# Designing a minibinder against a Caudoviricetes DNA binding protein

The target is a DNA binding protein from Caudoviricetes, the tailed phages, and the sequence may be just one domain of it.

Target sequence: MTMQHSTAEKRKRAERLVENLPDMLTASEVMEFFRVSRTTVGEWLKNGSLPGSMKIGRDWRIPKTDIIDLAIKMYGNTEETGEED

The binder is a 64-residue minibinder that approaches it with two helices.

Starting design: SSESERSVEEIIEDFREFMEDATEMALDTAKDNGDEQFIRTIINVAAQRYRQFVEELREALAAQ

Structure prediction before any mutation:
């Protein structure tokens, strides 16, 4: 096979990476998984990167499927544009 | 036998497969202009999986 990865293959690998996470995560669990700040998770909640999330009282509930989708975006990155310099 | 018990061989093979996938993900991310936070994520998960692997292996050996 060439070095191309299909979207399905990327998703399978991302799913393996997250398999020990709960189906719904708190903001703190997302911070720990990605090793990012609370400010970063807040930005993701505001900009639609975690679209299935619900705020219940003072706490967020973030579905694992949103984590998988975000990981796929980070892993495969953008559309092979090559505009980076 | 419980439905959660795996053989020593299965525990080793599962961890080996995870590490191969994790390594490929990290290398691809580094080479393909990926987000550095994802590389940190992979390393963090691998460290957690290693600790889990050691515990599972220890338990499986104790059951023999």
């Amino acid at each position: 096979m060439t070095m191309q990865h299909s979207t399905a293959e990327k998703r399978k690998r991302a799913e393996r990476l997250v398999e020990n996470l709960p189906d719904m995560l708190t903001a703190s669990e997302v911070m720990e998984f990605f090793r990012v700040s609370r400010t970063t998770v807040g930005e993701w909640l505001k900009n639609g990167s975690l679209p299935g999330s619900m705020k219940i009282g003072r706490d967020w509930r973030i579905p694992k499927t949103d984590i998988i989708d975000l990981a796929i975006k980070m892993y495969g990155n953008t559309e092979e544009t090559g505009e980076e310099d | 036998s419980s439905e959660s018990e795996r053989s020593v061989e299965e525990i080793i093979e599962d961890f080996r497969e995870f590490m191969e996938d994790a390594t490929e993900m990290a290398l691809d991310t580094a080479k393909d202009n990926g987000d550095e936070q994802f590389i940190r994520t992979i390393i963090n998960v691998a460290a957690q999986r290693y600790r889990q692997f050691v515990e599972e292996l220890r338990e499986a050996l104790a059951a023999q």

The site on the target combines nonpolar and aromatic residues (Leu17, Phe33, Phe34, Ala71, Met74, Tyr75) with charged ones (Arg13, Arg16, Glu19, Arg35). All structures and binding effects here are computed, and none is measured. Each variant applies swaps to the binder and is compared with the running best, which is initially the starting design.

## 1. G34I + Q37E

What happens with a branched side chain in the loop and an acid just after it?

Result: The pair is computed to be unfavorable. The binder's Gly34 only grazes the target's Met74 and Asn77, while its Gln37 rests against Val36. The variant has no reliable placement, so its contacts are unknown. Isoleucine may strain a loop that needs glycine's flexibility.

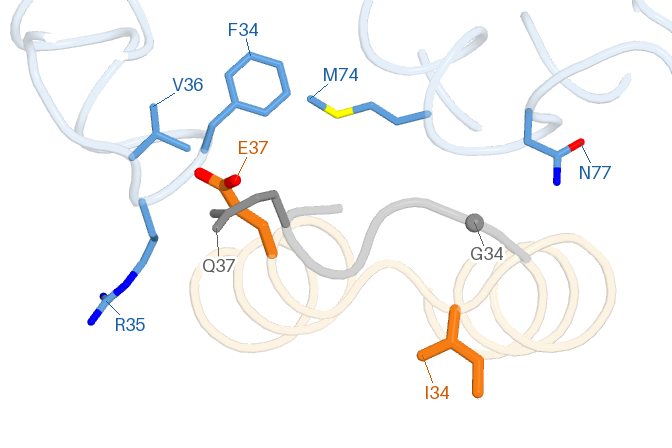
Q37E and G34I, overlaid on the earlier pose near the target's Val36, Met74 and Asn77, with old side chains gray, new ones orange and target residues blue. Only one of the repeated predictions is pictured each time, with dashes for its possible hydrogen bonds; the text counts only contacts that most of the models share.

## 2. M25W + N33K

How does tryptophan fare in place of methionine, alongside a new lysine?

Result: This variant is predicted to bind worse, and its position on the target is uncertain. The binder's Met25 fits against the target's Arg13, Leu17 and Tyr75, whereas its Asn33 has no lasting contact. A rigid ring may not fit where flexible methionine does.

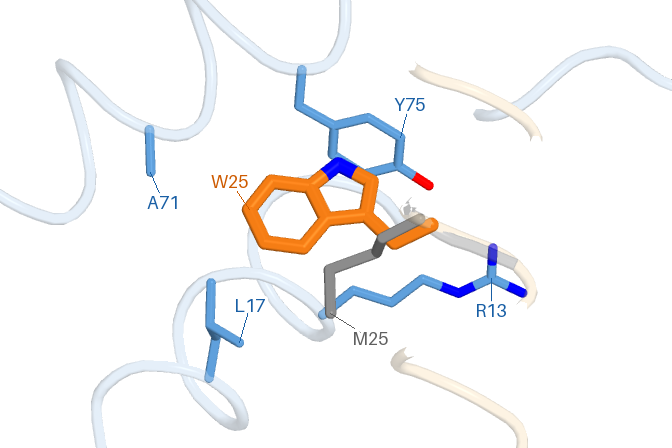
M25W, superimposed on the earlier pose beside the target's Arg13, Leu17 and Tyr75.

## 3. T41A + Q48N

What follows from shortening two side chains on the second helix?

Result: The swaps are computed to be unfavorable, with no dependable binding geometry. The binder's Thr41 lies against the target's Phe33 and Phe34 and hydrogen-bonds to their backbone, while its Gln48 merely brushes Glu32. Alanine lacks the hydroxyl, which may be the greater loss.

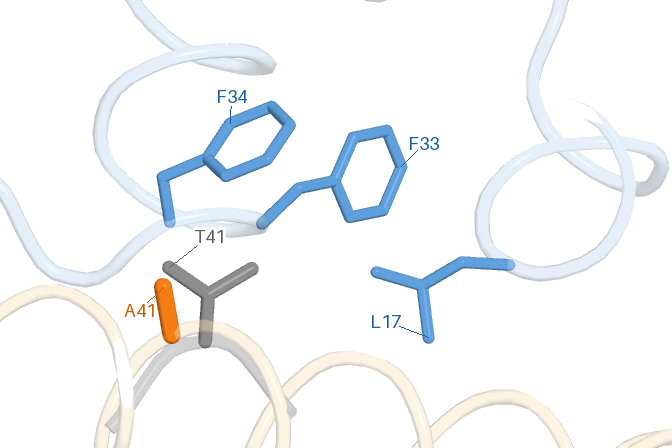
T41A beside the target's Leu17, Phe33 and Phe34.

## 4. F38W + Q48H

What does a larger aromatic ring do at position 38, paired with histidine at 48?

Result: The variant is predicted to bind worse and does not settle convincingly on the target. The binder's Phe38 nestles among the target's Leu17, Ala71, Met74 and Tyr75. Tryptophan may overfill that space, though the swap at the peripheral Gln48 could contribute.

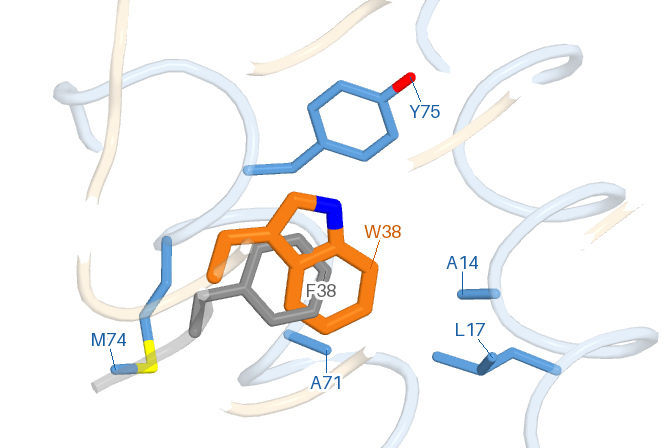
F38W among the target's Leu17, Ala71, Met74 and Tyr75.

## 5. N33L + F38R

How does the binder respond to leucine at 33 and arginine at 38?

Result: Together they are computed to be unfavorable, leaving the binding mode unresolved. The binder's Asn33 has no stable contact to lose. Replacing its Phe38, however, would put a charge into largely nonpolar surroundings, the likelier problem.

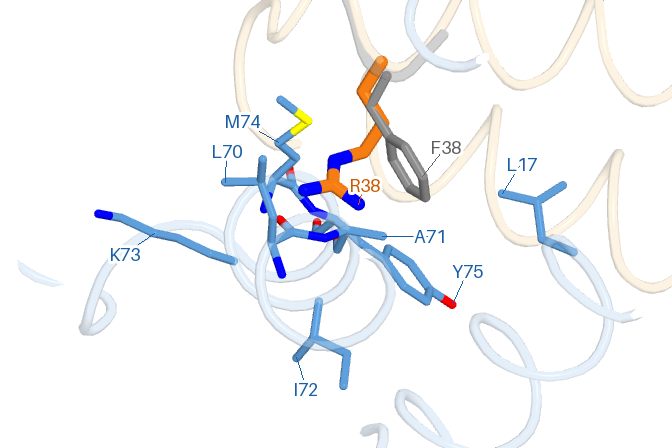
F38R, overlaid on the earlier pose near the target's Leu17, Met74 and Tyr75.

## 6. N33V + V45K

What if position 33 becomes valine and position 45 lysine?

Result: This variant is predicted to bind far worse, with no trustworthy placement. The binder's Val45 covers the target's Leu17 and Phe33. A long, charged lysine would probably be hard to bury there.

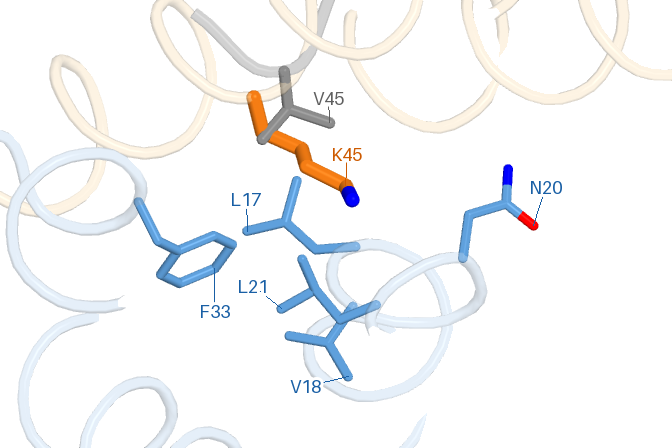
V45K near the target's Leu17, Asn20 and Phe33.

## 7. D28L + Q37K

What comes of removing an acid from one helix and adding a base to the other?

Result: The pair is computed to be strongly unfavorable, and the complex is poorly defined. The binder's Asp28 touches the target's Tyr75, and its Gln37 touches Val36. Both swaps make the binder more positive, which may suit an arginine-rich site badly.

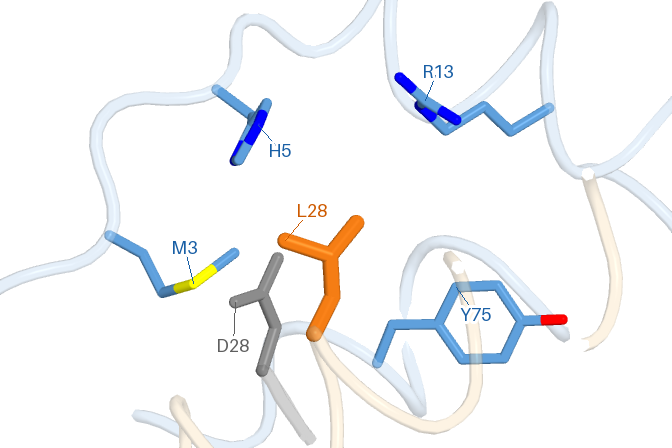
D28L near the target's His5, Arg13 and Tyr75.

## 8. I42V + N44D

How do a smaller hydrophobic residue and a new acid work together?

Result: The variant is predicted to bind worse, without a clear pose. The binder's Ile42 contacts the target's Leu17, and its Asn44 hydrogen-bonds to Arg35 and the backbone of Glu32. Valine may leave a gap. Aspartate could attract the arginine, but it cannot donate a hydrogen bond and may repel the glutamate.

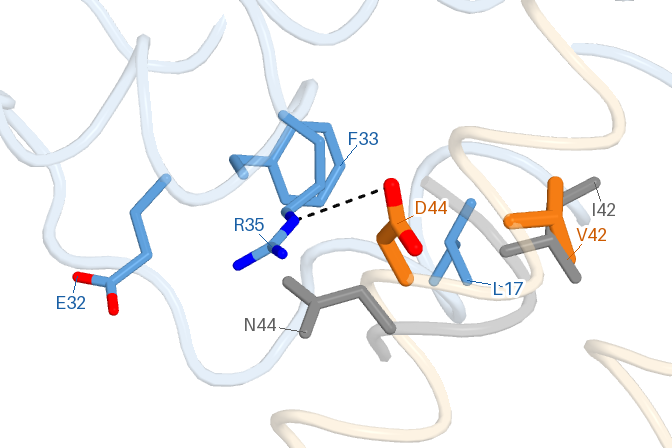
N44D and I42V with the target's Leu17, Glu32 and Arg35.

## 9. F38I + N44Y

What happens when position 38 gives up a ring and position 44 gains one?

Result: The exchange is computed to be very unfavorable, and no firm arrangement emerges. The binder alters both Phe38, with its nonpolar contacts, and Asn44, with its hydrogen bonds. Isoleucine may fill the space poorly, or tyrosine may crowd the target's Arg35.

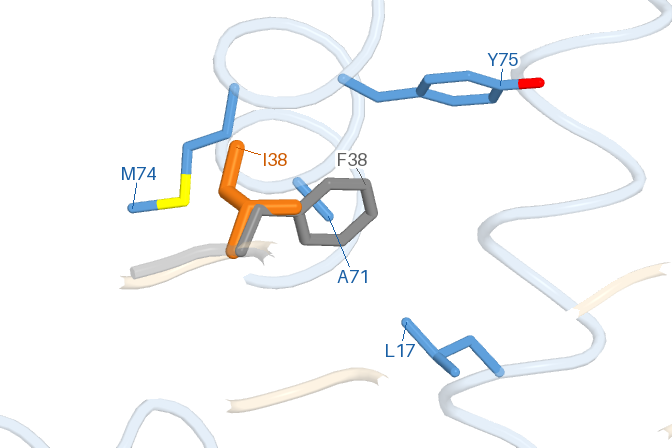
F38I, superimposed on the earlier pose among the target's Leu17, Ala71, Met74 and Tyr75.

## 10. N44H + V54L

What is the effect of histidine at 44 with leucine at 54?

Result: This variant is predicted to bind better and becomes the running best. Like asparagine, the binder's His44 hydrogen-bonds to the target's Glu32 and Arg35 and leans on the arginine. Position 54 stays out of contact. Elsewhere, the binder's Asp32 gains a hydrogen bond to the target's Thr78, while its Glu24 loses a salt bridge to Arg13. These shifts do not single out a cause.

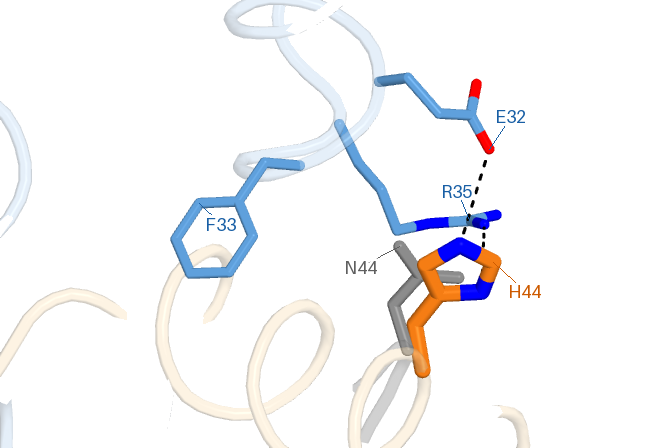
N44H beside the target's Glu32, Phe33 and Arg35.

## 11. D21S + V45T

How do small hydroxyl-bearing residues fare at 21 and 45?

Result: They are computed to be favorable, and both carry forward into the new running best. The binder's Ser21 only skims the target's Arg13 and Arg16, giving up aspartate's salt bridge to Arg16. The binder's Asp14 now forms that bridge and a backbone hydrogen bond, perhaps compensating, despite lying near the target's Glu19. The binder's Thr45 keeps valine's contact with Leu17 but loses Phe33.

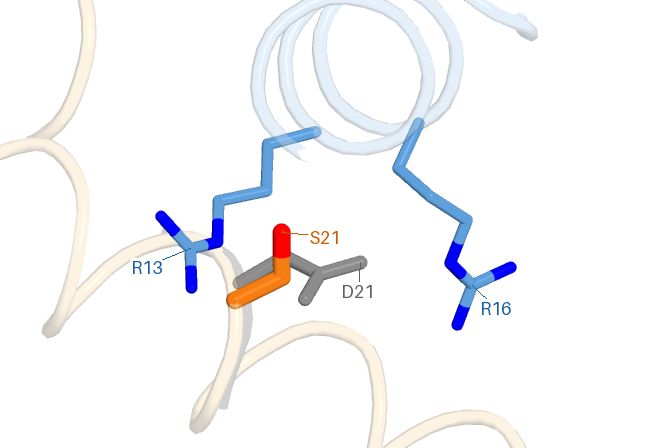
D21S beside the target's Arg13 and Arg16.

## 12. E9D + S21A

What if an acid is shortened and the new serine loses its hydroxyl?

Result: The variant is predicted to bind worse. The binder's Ala21 sits more snugly against the target's Arg13 and Arg16 than serine does, and position 9 has no persistent contact either way. The contacts do not explain the decline.

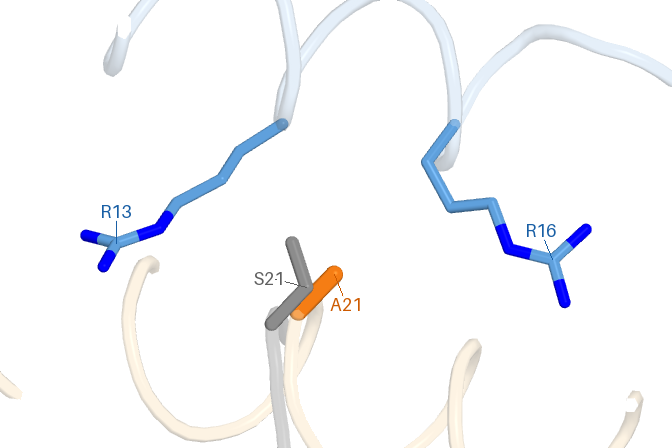
S21A next to the target's Arg13 and Arg16.

## 13. E17R + D28S

What happens when two acids on the first helix become arginine and serine?

Result: This pair is computed to be highly unfavorable. The binder's Glu17 is only lightly in touch with the target's Arg16, and arginine puts a like charge there. The binder's Ser28 still meets Tyr75 but lacks the salt bridge to Arg13 that Asp28 makes in the running best. Both swaps plausibly spoil the charge match. The binder's Ser21 also closes on Arg16, while its Gln37 leaves Val36.

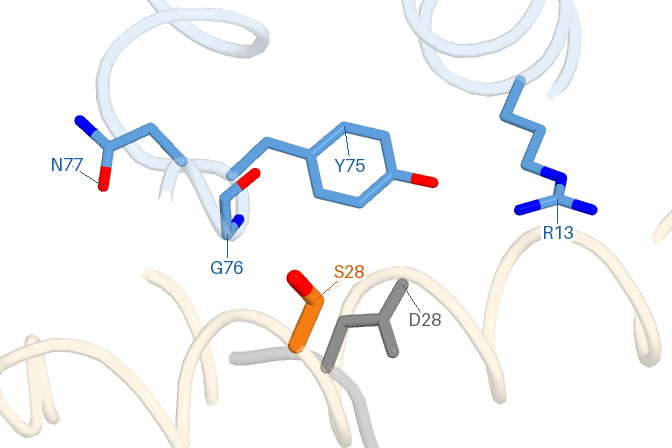
D28S near the target's Arg13 and Tyr75.

## 14. E24Q + D35N

How does turning two acids into their amides affect the design?

Result: The variant is predicted to bind better and takes over as the running best. The binder's Glu24, which by now has regained its salt bridge to the target's Arg13, gives way to a glutamine resting against both Arg13 and His5. Position 35 grazes Met74 before and after. The wider contact may help, and this salt bridge appears dispensable.

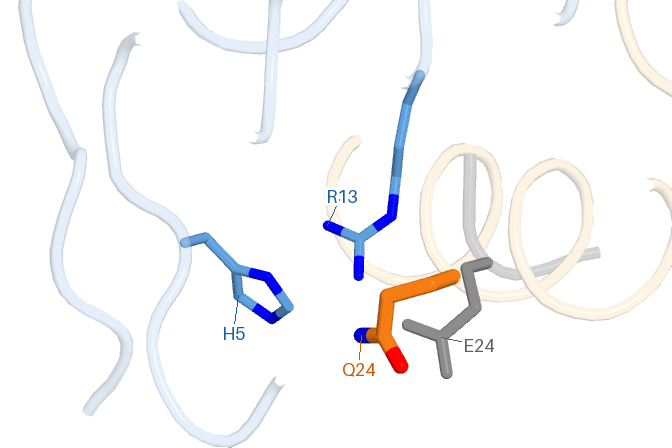
E24Q with the target's His5 and Arg13.

## 15. D14N + T41S

What follows from an amide at 14 and a serine at 41?

Result: The swaps are computed to be strongly unfavorable. The binder's Asn14 loses aspartate's salt bridge and backbone hydrogen bond to the target's Arg16. Its Ser41 hydrogen-bonds to the backbone of Phe33 instead of Phe34, and lies against only Phe34 rather than both. These losses seem to outweigh a new contact between the binder's His44 and the target's Glu32, along with relief of like-charge pairings at binder positions 14 and 49.

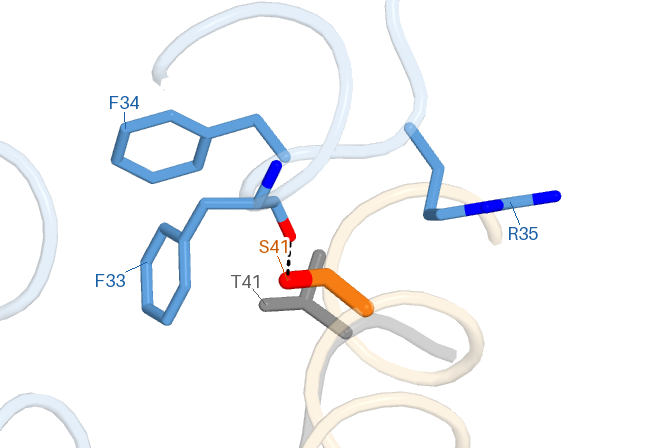
T41S beside the target's Phe33, Phe34 and Arg35.

## 16. F38L + H44R

How does leucine at 38 combine with arginine at 44?

Result: This variant is predicted to bind much worse, and its docking is uncertain. Leucine may not reproduce the fit of the binder's Phe38. Arginine replaces His44, which hydrogen-bonds to the target's Arg35, and could repel that partner.

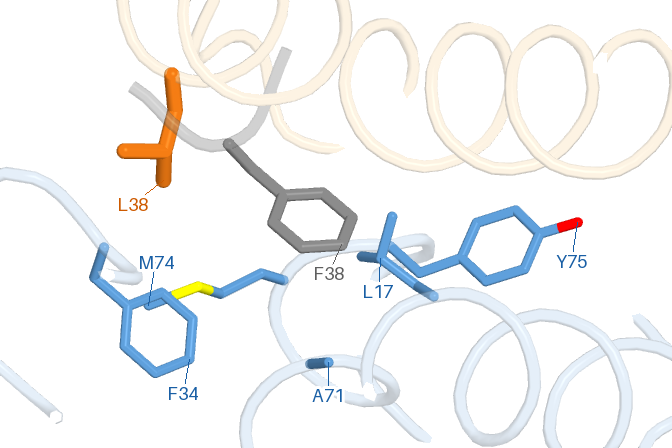
F38L, overlaid on the earlier pose among the target's Leu17, Ala71, Met74 and Tyr75.

## 17. F18L + I42Y

What if one hydrophobic side chain shrinks while another grows?

Result: The combination is computed to be very unfavorable, yielding no credible pose. The binder's Phe18 and Ile42 both touch the target's Leu17, and Phe18 also meets Arg16. Moving bulk between them probably disturbs this shared fit.

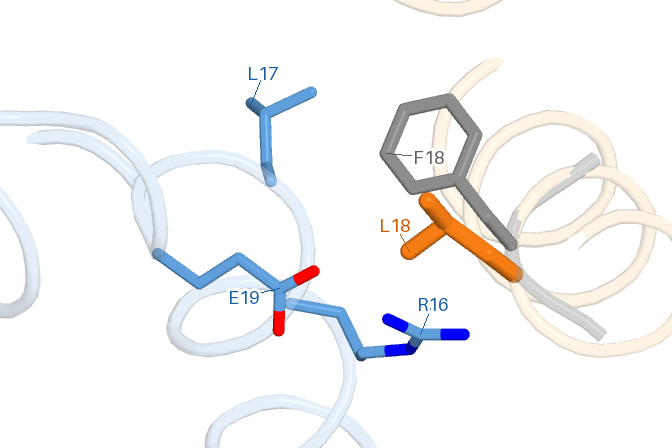
F18L, superimposed on the earlier pose near the target's Arg16, Leu17 and Glu19.

## 18. M25R + K31H

What do arginine at 25 and histidine at 31 bring?

Result: The variant is predicted to bind far worse and cannot be placed with confidence. The binder's Lys31 has no consistent contact. Replacing its Met25 would bring a positive charge up to the target's Leu17 and Arg13, the more likely cause.

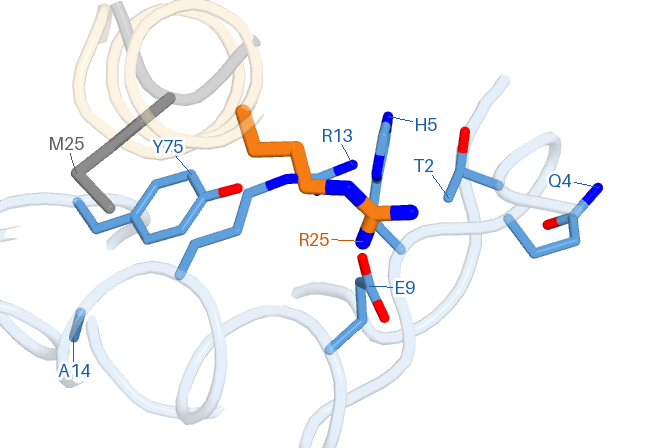
M25R, overlaid on the earlier pose near the target's His5, Arg13 and Tyr75.

## The overall best design

Variant 14 is the overall best, carrying D21S + E24Q + D35N + N44H + V45T + V54L. It is predicted to bind far better than the starting design, with a confidently modelled interface.

Final sequence: SSESERSVEEIIEDFREFMESATQMALDTAKDNGNEQFIRTIIHTAAQRYRQFLEELREALAAQ

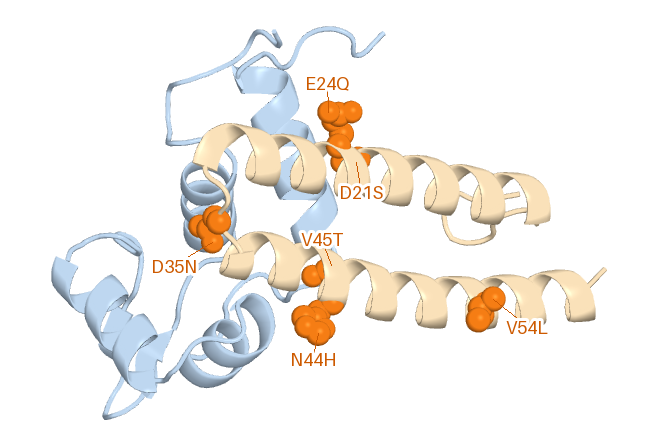
The final complex, with the target pale blue, the binder pale orange and side chains that differ from the start as orange spheres.

## What this target wants from a binder

Every variant pairs two swaps, so preferences at single positions remain inferences.

The predictions favor a closely fitted nonpolar center, with the binder's Phe18, Met25, Phe38 and Ile42 gathered around the target's Leu17. Every variant that alters one of them fares worse, including those with tryptophan, arginine, isoleucine or leucine at 38. Binder position 45 suits a compact branched residue such as threonine, and position 41 suits threonine's mix of methyl and hydroxyl against the target's Phe33 and Phe34.

Around that center, the predictions favor the binder's Asp14 facing the target's Arg16, Asp28 against Tyr75, and His44 hydrogen-bonding to Arg35. The binder's Arg49 and Gln52, never varied, reach the target's Glu19 and Asn20. Neutral polar residues serve at binder positions 21 and 24, so not every possible salt bridge is needed.

The changes to avoid, by these predictions, are resizing the central side chains, burying a charge among them, and adding positive charge opposite the target's arginines.